The target is an addiction module antitoxin from Gammaproteobacteria, possibly a single domain of the full protein. The site spans its N-terminal strand and neighbouring helices, where a hydrophobic patch lies between arginines and a cluster of glutamates. The binder is an antibody Fv. Every complex described here is a computed model, and every outcome is a prediction drawn from such models rather than a measurement.

Target sequence: MNINFTDEFRQHVRRLGRRYRSIRGDLTSLLEQLEAGETPGDQIQGTGYTVYKARVKNSDARRGKTGGYRVIYYIQTESSVTLLAMYSKSDQADIGVEAVRRILGHHLERN

Starting design: VH: QVQLQQSGTELVMPGASVKMSCKASGYTFTKHFMHWVKQRPGQGLEWIGSIHPGFGVKSHNEKFKGKATLTVDESSSTAYMQLSSLTSEDSAVYFCSRVDGLTTAMAYWGQGTSVTVSS VL: DIVLTQSPAILSVSPGERVSFSCRASQNVENKLHWYQQRTNESPRLIIKYATTLHSGIPSRFSGSGSGTDFTLSINSVESEDIADYYCQQMKSNPKTFGGGTKLELK

Binder residues carry H: or L: for the heavy or light chain, and target residues have no prefix. Numbering is sequential along each chain. At the start, CDR-H2 covers the hydrophobic patch around Phe5, CDR-H1 reaches from the N-terminal strand to the helix bearing Glu35, and CDR-H3 meets Met1 and Glu35. L:Lys32 and L:Lys96 form salt bridges with Glu38 and Glu32, respectively. Each step edits the running best and is compared with it.

## Step 1: H:T104R

H:T104R sharply decreases predicted affinity. H:Thr104, in CDR-H3, only grazes Ala36, and the arginine variant cannot be placed reliably on the target. Nearby glutamates might seem to invite a positive charge, but the long side chain may not fit here. Threonine stays.

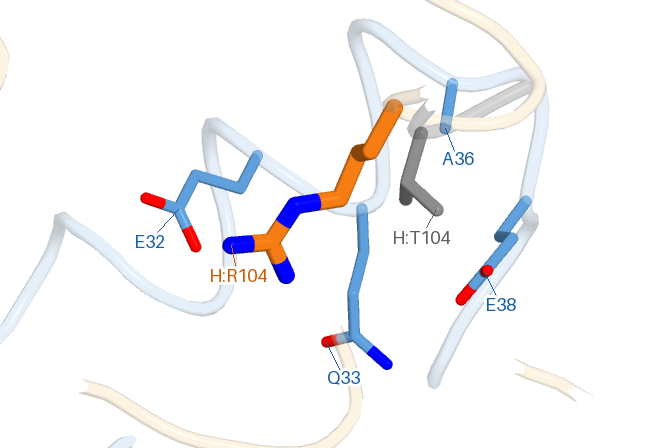
H:T104R is overlaid on the earlier pose near Glu32, Gln33, Ala36 and Glu38, with the old side chain gray, the new one orange and target residues blue. Throughout, dashed lines are the polar contacts of just the one model drawn; some don't hold up in repeat predictions, and the text doesn't count them.

## Step 2: H:F33L

With H:F33L, predicted affinity decreases steeply. The CDR-H1 phenylalanine lies against Thr28, Leu31, Glu32 and Glu35, and its backbone hydrogen-bonds to Glu35. The variant yields no dependable complex and is dropped. Leucine preserves hydrophobicity, but probably cannot cover this helical face as a broad ring does.

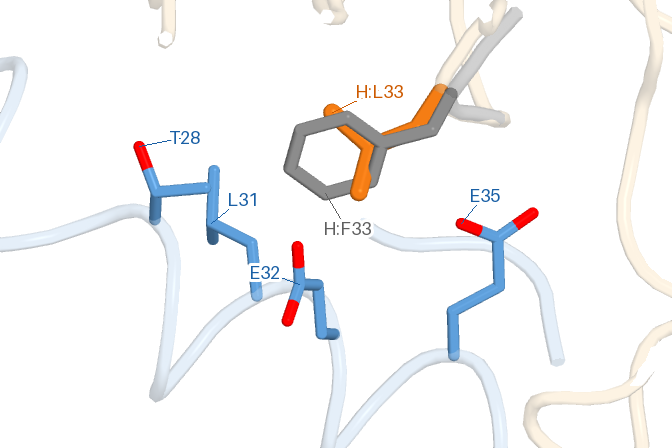
H:F33L is shown with Thr28, Leu31, Glu32 and Glu35.

## Step 3: H:T104V

H:T104V brings a large decrease in predicted affinity. The binding mode becomes uncertain, which threonine's marginal contact with Ala36 does not explain. Since both arginine and the similarly sized valine fare badly, the threonine hydroxyl may help shape CDR-H3. The edit is discarded.

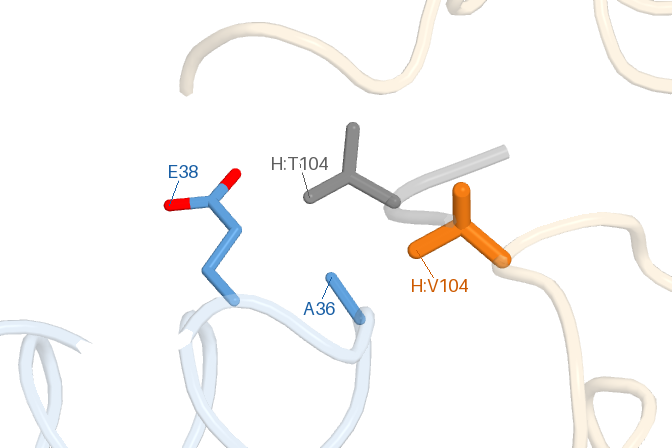
H:T104V appears beside Ala36 and Glu38.

## Step 4: L:Y50I

Predicted affinity decreases greatly with L:Y50I. L:Tyr50, in CDR-L2, only brushes Ala36 and Glu38, yet isoleucine leaves the complex poorly defined. The tyrosine, which is retained, may support neighbouring binder loops in a way that a smaller, branched side chain cannot.

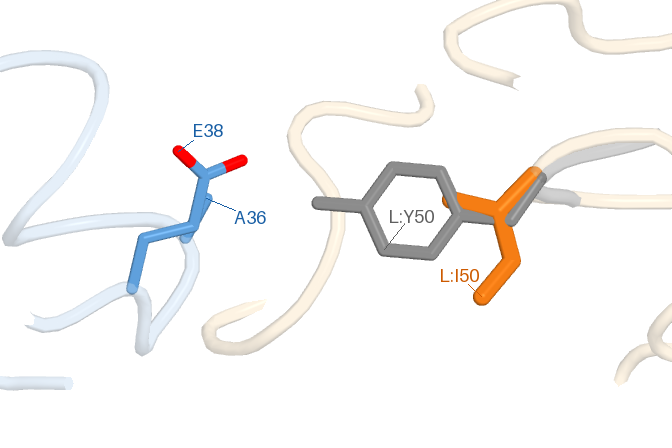
L:Y50I is laid onto the earlier pose near Ala36 and Glu38.

## Step 5: H:F55W + H:T103Q

Together, H:F55W + H:T103Q strongly decrease predicted affinity. H:Phe55, in CDR-H2, nestles among Phe5, Phe9, Val13, Arg24 and Leu27, whereas H:Thr103, in CDR-H3, scarcely reaches Ala36. No reliable arrangement emerges, and neither edit is kept. Tryptophan may overfill the hydrophobic patch, although its effect cannot be separated from that of glutamine.

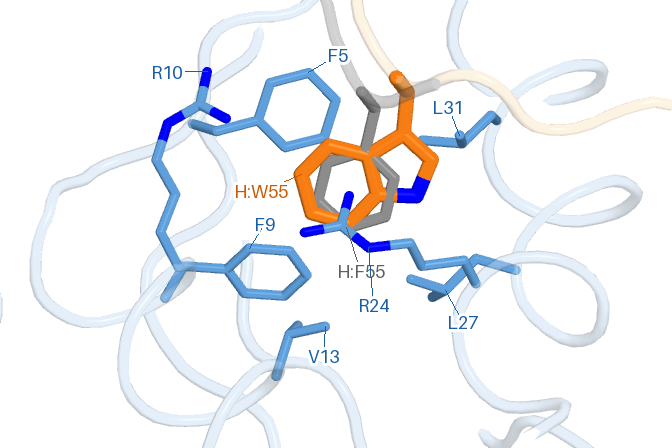
H:F55W is drawn among Phe5, Phe9, Val13, Arg24 and Leu27.

## Step 6: L:K32G + L:N94L

A large decrease in predicted affinity follows L:K32G + L:N94L. Glycine removes the CDR-L1 charge that pairs with Glu38, while leucine replaces a CDR-L3 asparagine that skims Thr28 and Glu32. The variant has no trustworthy placement and is set aside. Loss of the salt bridge is a plausible cause, but neither edit is tested alone.

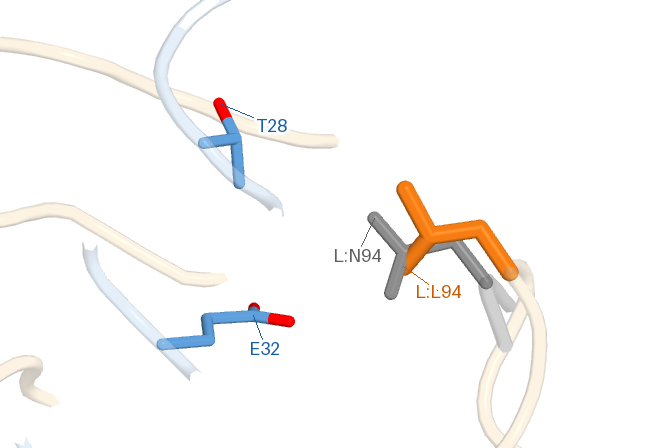
L:N94L is shown next to Thr28 and Glu32.

## Step 7: H:F55G

H:F55G decreases predicted affinity by a wide margin. Glycine deletes the side chain that meets Phe5, Phe9 and their neighbours, and the model no longer settles on a convincing complex. Lost hydrophobic burial and a more flexible loop could both contribute. The running best is unchanged.

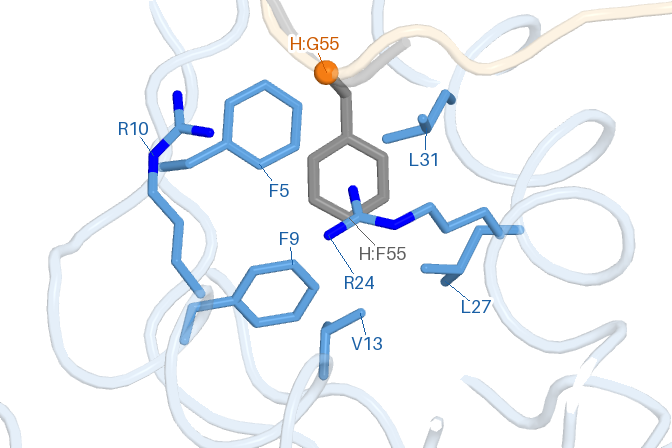
H:F55G is superimposed on the earlier pose with Phe5, Phe9, Val13, Arg24 and Leu27.

## Step 8: H:K31N + L:N94R

Predicted affinity is essentially unchanged by H:K31N + L:N94R. In CDR-H1, H:Asn31 keeps lysine's contact with Asn2 but exchanges a hydrogen bond to Asn4 for a backbone-to-backbone bond with Ile3. L:Arg94 reaches further than asparagine, lying against Thr28, hydrogen-bonding to Ser29 and forming a salt bridge with Glu32. These polar contacts may only repay the cost of displacing water, or the edits may offset each other. Neither is carried forward.

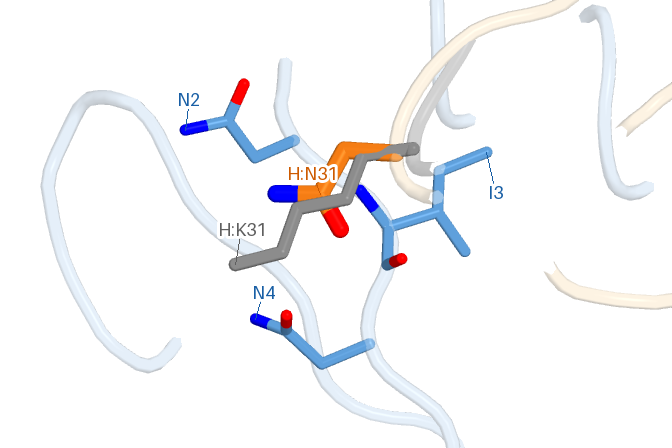
H:K31N is seen alongside Asn2, Ile3 and Asn4.

## Step 9: H:V99K

With H:V99K, predicted affinity decreases sharply. H:Val99, in CDR-H3, rests against Glu35, whereas the lysine variant cannot be positioned with confidence. Although lysine could in principle pair with that glutamate, the space probably suits a short nonpolar group better. Valine remains.

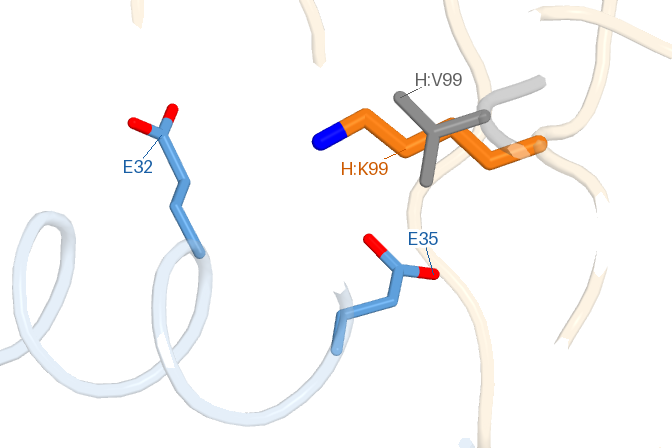
H:V99K is shown with Glu32 and Glu35.

## Step 10: H:F55D

H:F55D causes a steep decrease in predicted affinity. A small carboxylate replaces the ring in the patch around Phe5, and no credible complex results. Arg10 and Arg24 are close, but presumably cannot compensate for lost packing and a charge among nonpolar side chains. The edit is rejected.

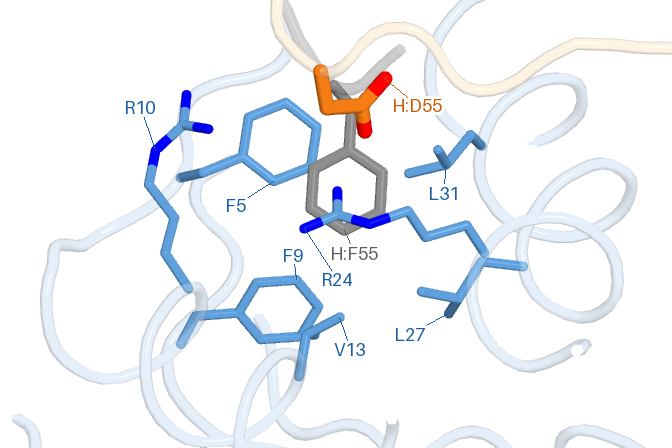
H:F55D is overlaid on the earlier pose near Phe5, Phe9, Arg10 and Arg24.

## Step 11: L:N94I

L:N94I leaves predicted affinity about level. Isoleucine, like asparagine, makes only glancing contact with Thr28 and Glu32, so its added hydrophobic surface probably goes unused. The starting design remains the running best.

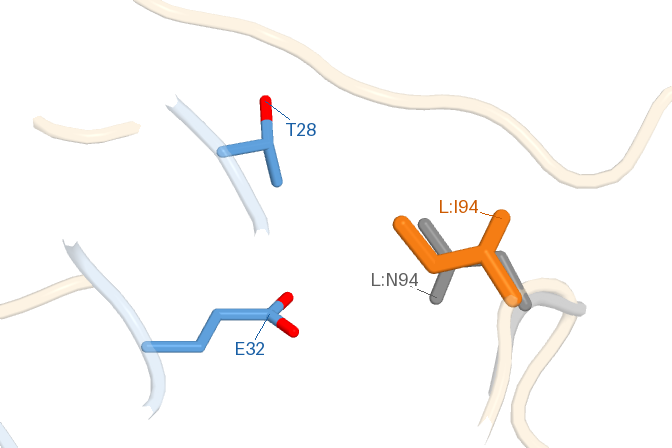
L:N94I appears beside Thr28 and Glu32.

## Step 12: H:G101E

Predicted affinity increases with H:G101E. The CDR-H3 glycine shares a backbone-to-backbone hydrogen bond with Met1, while glutamate only brushes that residue in this model. The contacts therefore do not explain the gain. The variant becomes the running best.

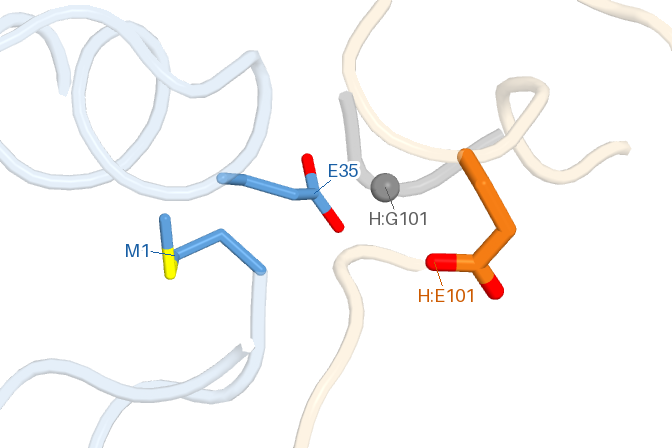
H:G101E is drawn with Met1 and Glu35.

## Step 13: H:H52F

H:H52F greatly increases predicted affinity. H:His52, in CDR-H2, lies against Phe5, and phenylalanine keeps that contact while also reaching Ile3. A larger ring without polar nitrogens probably covers these hydrophobic strand residues more fully and sheds water more easily. The edit joins H:G101E in the running best.

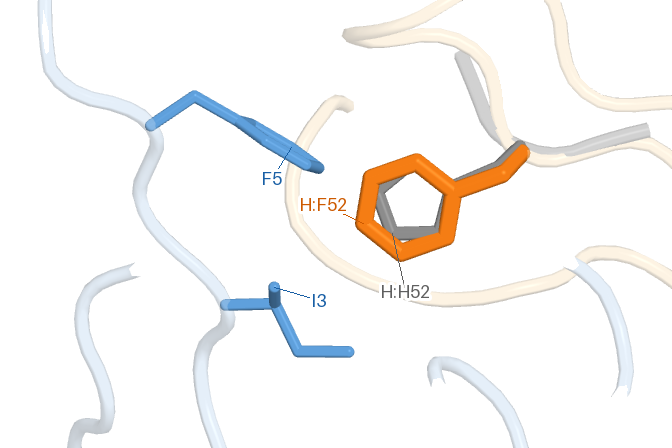
H:H52F is shown with Ile3 and Phe5.

## Step 14: H:T103V

With H:T103V, predicted affinity decreases. H:Thr103 lightly touches Glu35 and Ala36, and valine retains only the faint contact with Ala36. So small a difference explains little, although the hydroxyl may suit this acidic edge better than a methyl group. Threonine is kept.

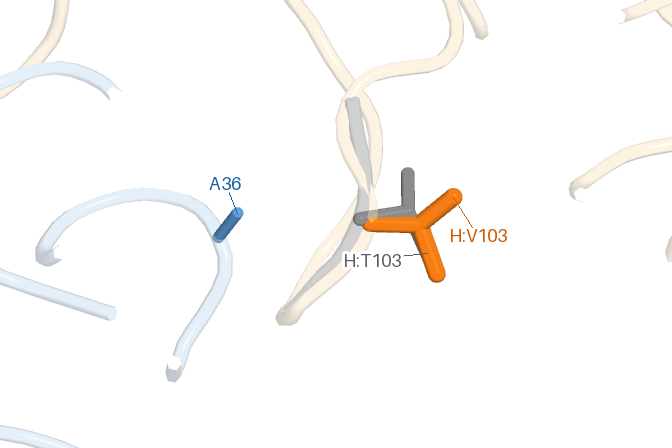
H:T103V is seen next to Ala36.

## Step 15: H:K31S + H:F55L

The pair H:K31S + H:F55L increases predicted affinity. H:Ser31 preserves the contact with Asn2 and the hydrogen bond to Asn4, and now also sits against Ile3 and hydrogen-bonds with its backbone. H:Leu55 keeps the contacts that phenylalanine has in the running best with Phe5, Phe9 and Arg10, along with the backbone hydrogen bond to Arg24. It gives up packing against Val13, Arg24 and Leu27, and gains Leu31.

Elsewhere, H:Phe52 reaches Leu31 and H:His32 settles against Glu35, while H:Gly54 loses its backbone hydrogen bond to Arg10. Smaller side chains may let both loops seat more closely, but neither edit can be credited alone. Both are carried forward.

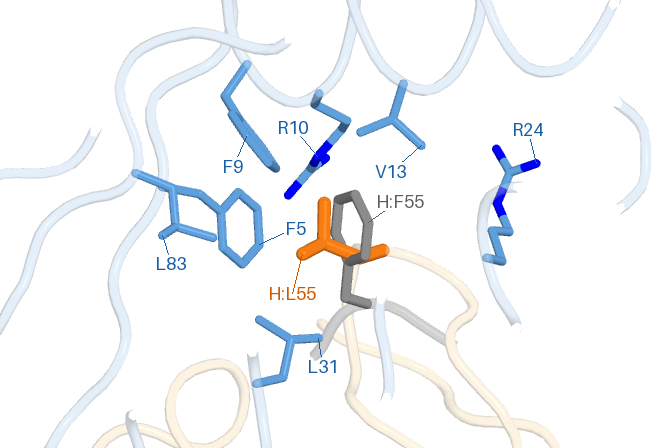
H:F55L is drawn among Phe5, Phe9, Arg10, Val13, Arg24, Leu31 and Leu83.

## Step 16: H:G54D

Predicted affinity holds roughly steady with H:G54D. Where the CDR-H2 glycine hardly meets Phe5 and Arg10, aspartate rests on the former and forms a salt bridge with the latter. H:Phe33 gains contact with Thr28 and H:Leu55 with Val13, but H:His32 loses its packing against Glu35. That loss and the cost of desolvating the charges may cancel the gains. The edit is not adopted.

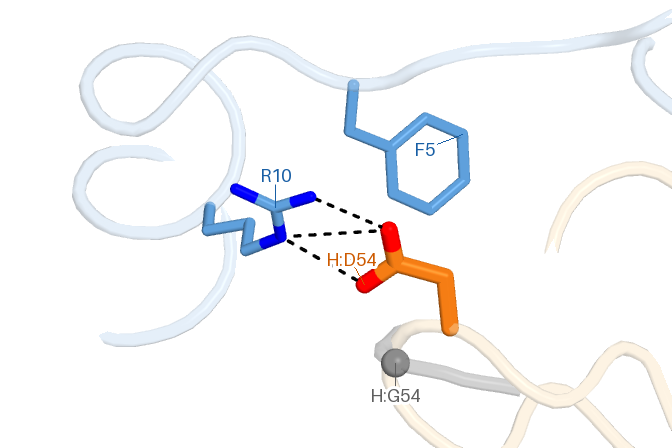
H:G54D appears with Phe5 and Arg10.

## Step 17: H:L55Y

H:L55Y decreases predicted affinity. Tyrosine still meets Phe5 and Arg10, adds packing against Val13 and Arg24, and hydrogen-bonds to Arg24 and the Arg10 backbone, while H:Phe33 picks up Thr28. However, leucine's contacts with Phe9 and Leu31 disappear, suggesting that nonpolar fit matters more here than extra hydrogen bonds. Leucine stays.

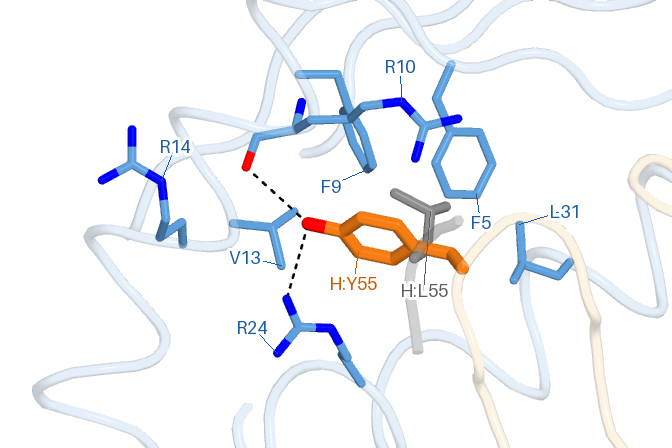
H:L55Y is shown among Phe5, Phe9, Arg10, Val13, Arg24 and Leu31.

## The resulting design

The overall best carries H:K31S + H:H52F + H:F55L + H:G101E, with the light chain unchanged. Its predicted affinity is far above that of the start, and its interface is modelled with confidence.

Final design: VH: QVQLQQSGTELVMPGASVKMSCKASGYTFTSHFMHWVKQRPGQGLEWIGSIFPGLGVKSHNEKFKGKATLTVDESSSTAYMQLSSLTSEDSAVYFCSRVDELTTAMAYWGQGTSVTVSS VL: DIVLTQSPAILSVSPGERVSFSCRASQNVENKLHWYQQRTNESPRLIIKYATTLHSGIPSRFSGSGSGTDFTLSINSVESEDIADYYCQQMKSNPKTFGGGTKLELK

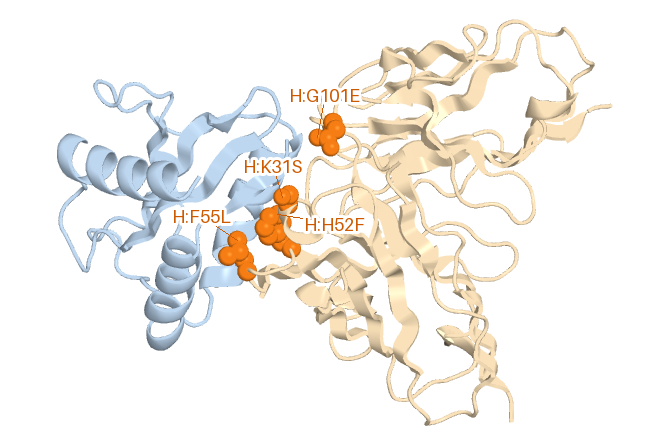
The whole final complex shows the target in pale blue and the binder in pale orange, with side chains that differ from the start as orange spheres.

The predictions favor a binder built around closely fitting nonpolar side chains. H:Phe52 covers Ile3, Phe5 and Leu31, H:Leu55 meets Phe5, Phe9, Arg10 and Leu31, and H:Val57 and the aromatic H:Phe33 extend along the helix from Arg24 to Glu35. Position H:55 appears to need a moderately sized hydrophobic group, with leucine favored in combination with H:Ser31.

Polar contacts surround this core. The small H:Ser31 hydrogen-bonds to the N-terminal strand, and H:His32 links Asn2 and Glu35. In the final model, H:Glu101 hydrogen-bonds to the backbone of Met1 while H:Leu102 lies against that residue. L:Lys32 and L:Lys96 pair with Glu38 and Glu32, and the framework residue H:Glu74 pairs with Arg10.

The predictions disfavor glycine, aspartate or tyrosine at H:55, leucine at H:33, and long basic side chains in place of H:Val99 or H:Thr104, despite the acidic surface nearby. They also favor keeping H:Thr103, H:Thr104 and L:Tyr50, however little these touch the target. Variants that add salt bridges at H:54 or L:94 bring no clear predicted benefit, whereas the largest gain from a single edit comes from fuller nonpolar coverage of Ile3 and Phe5.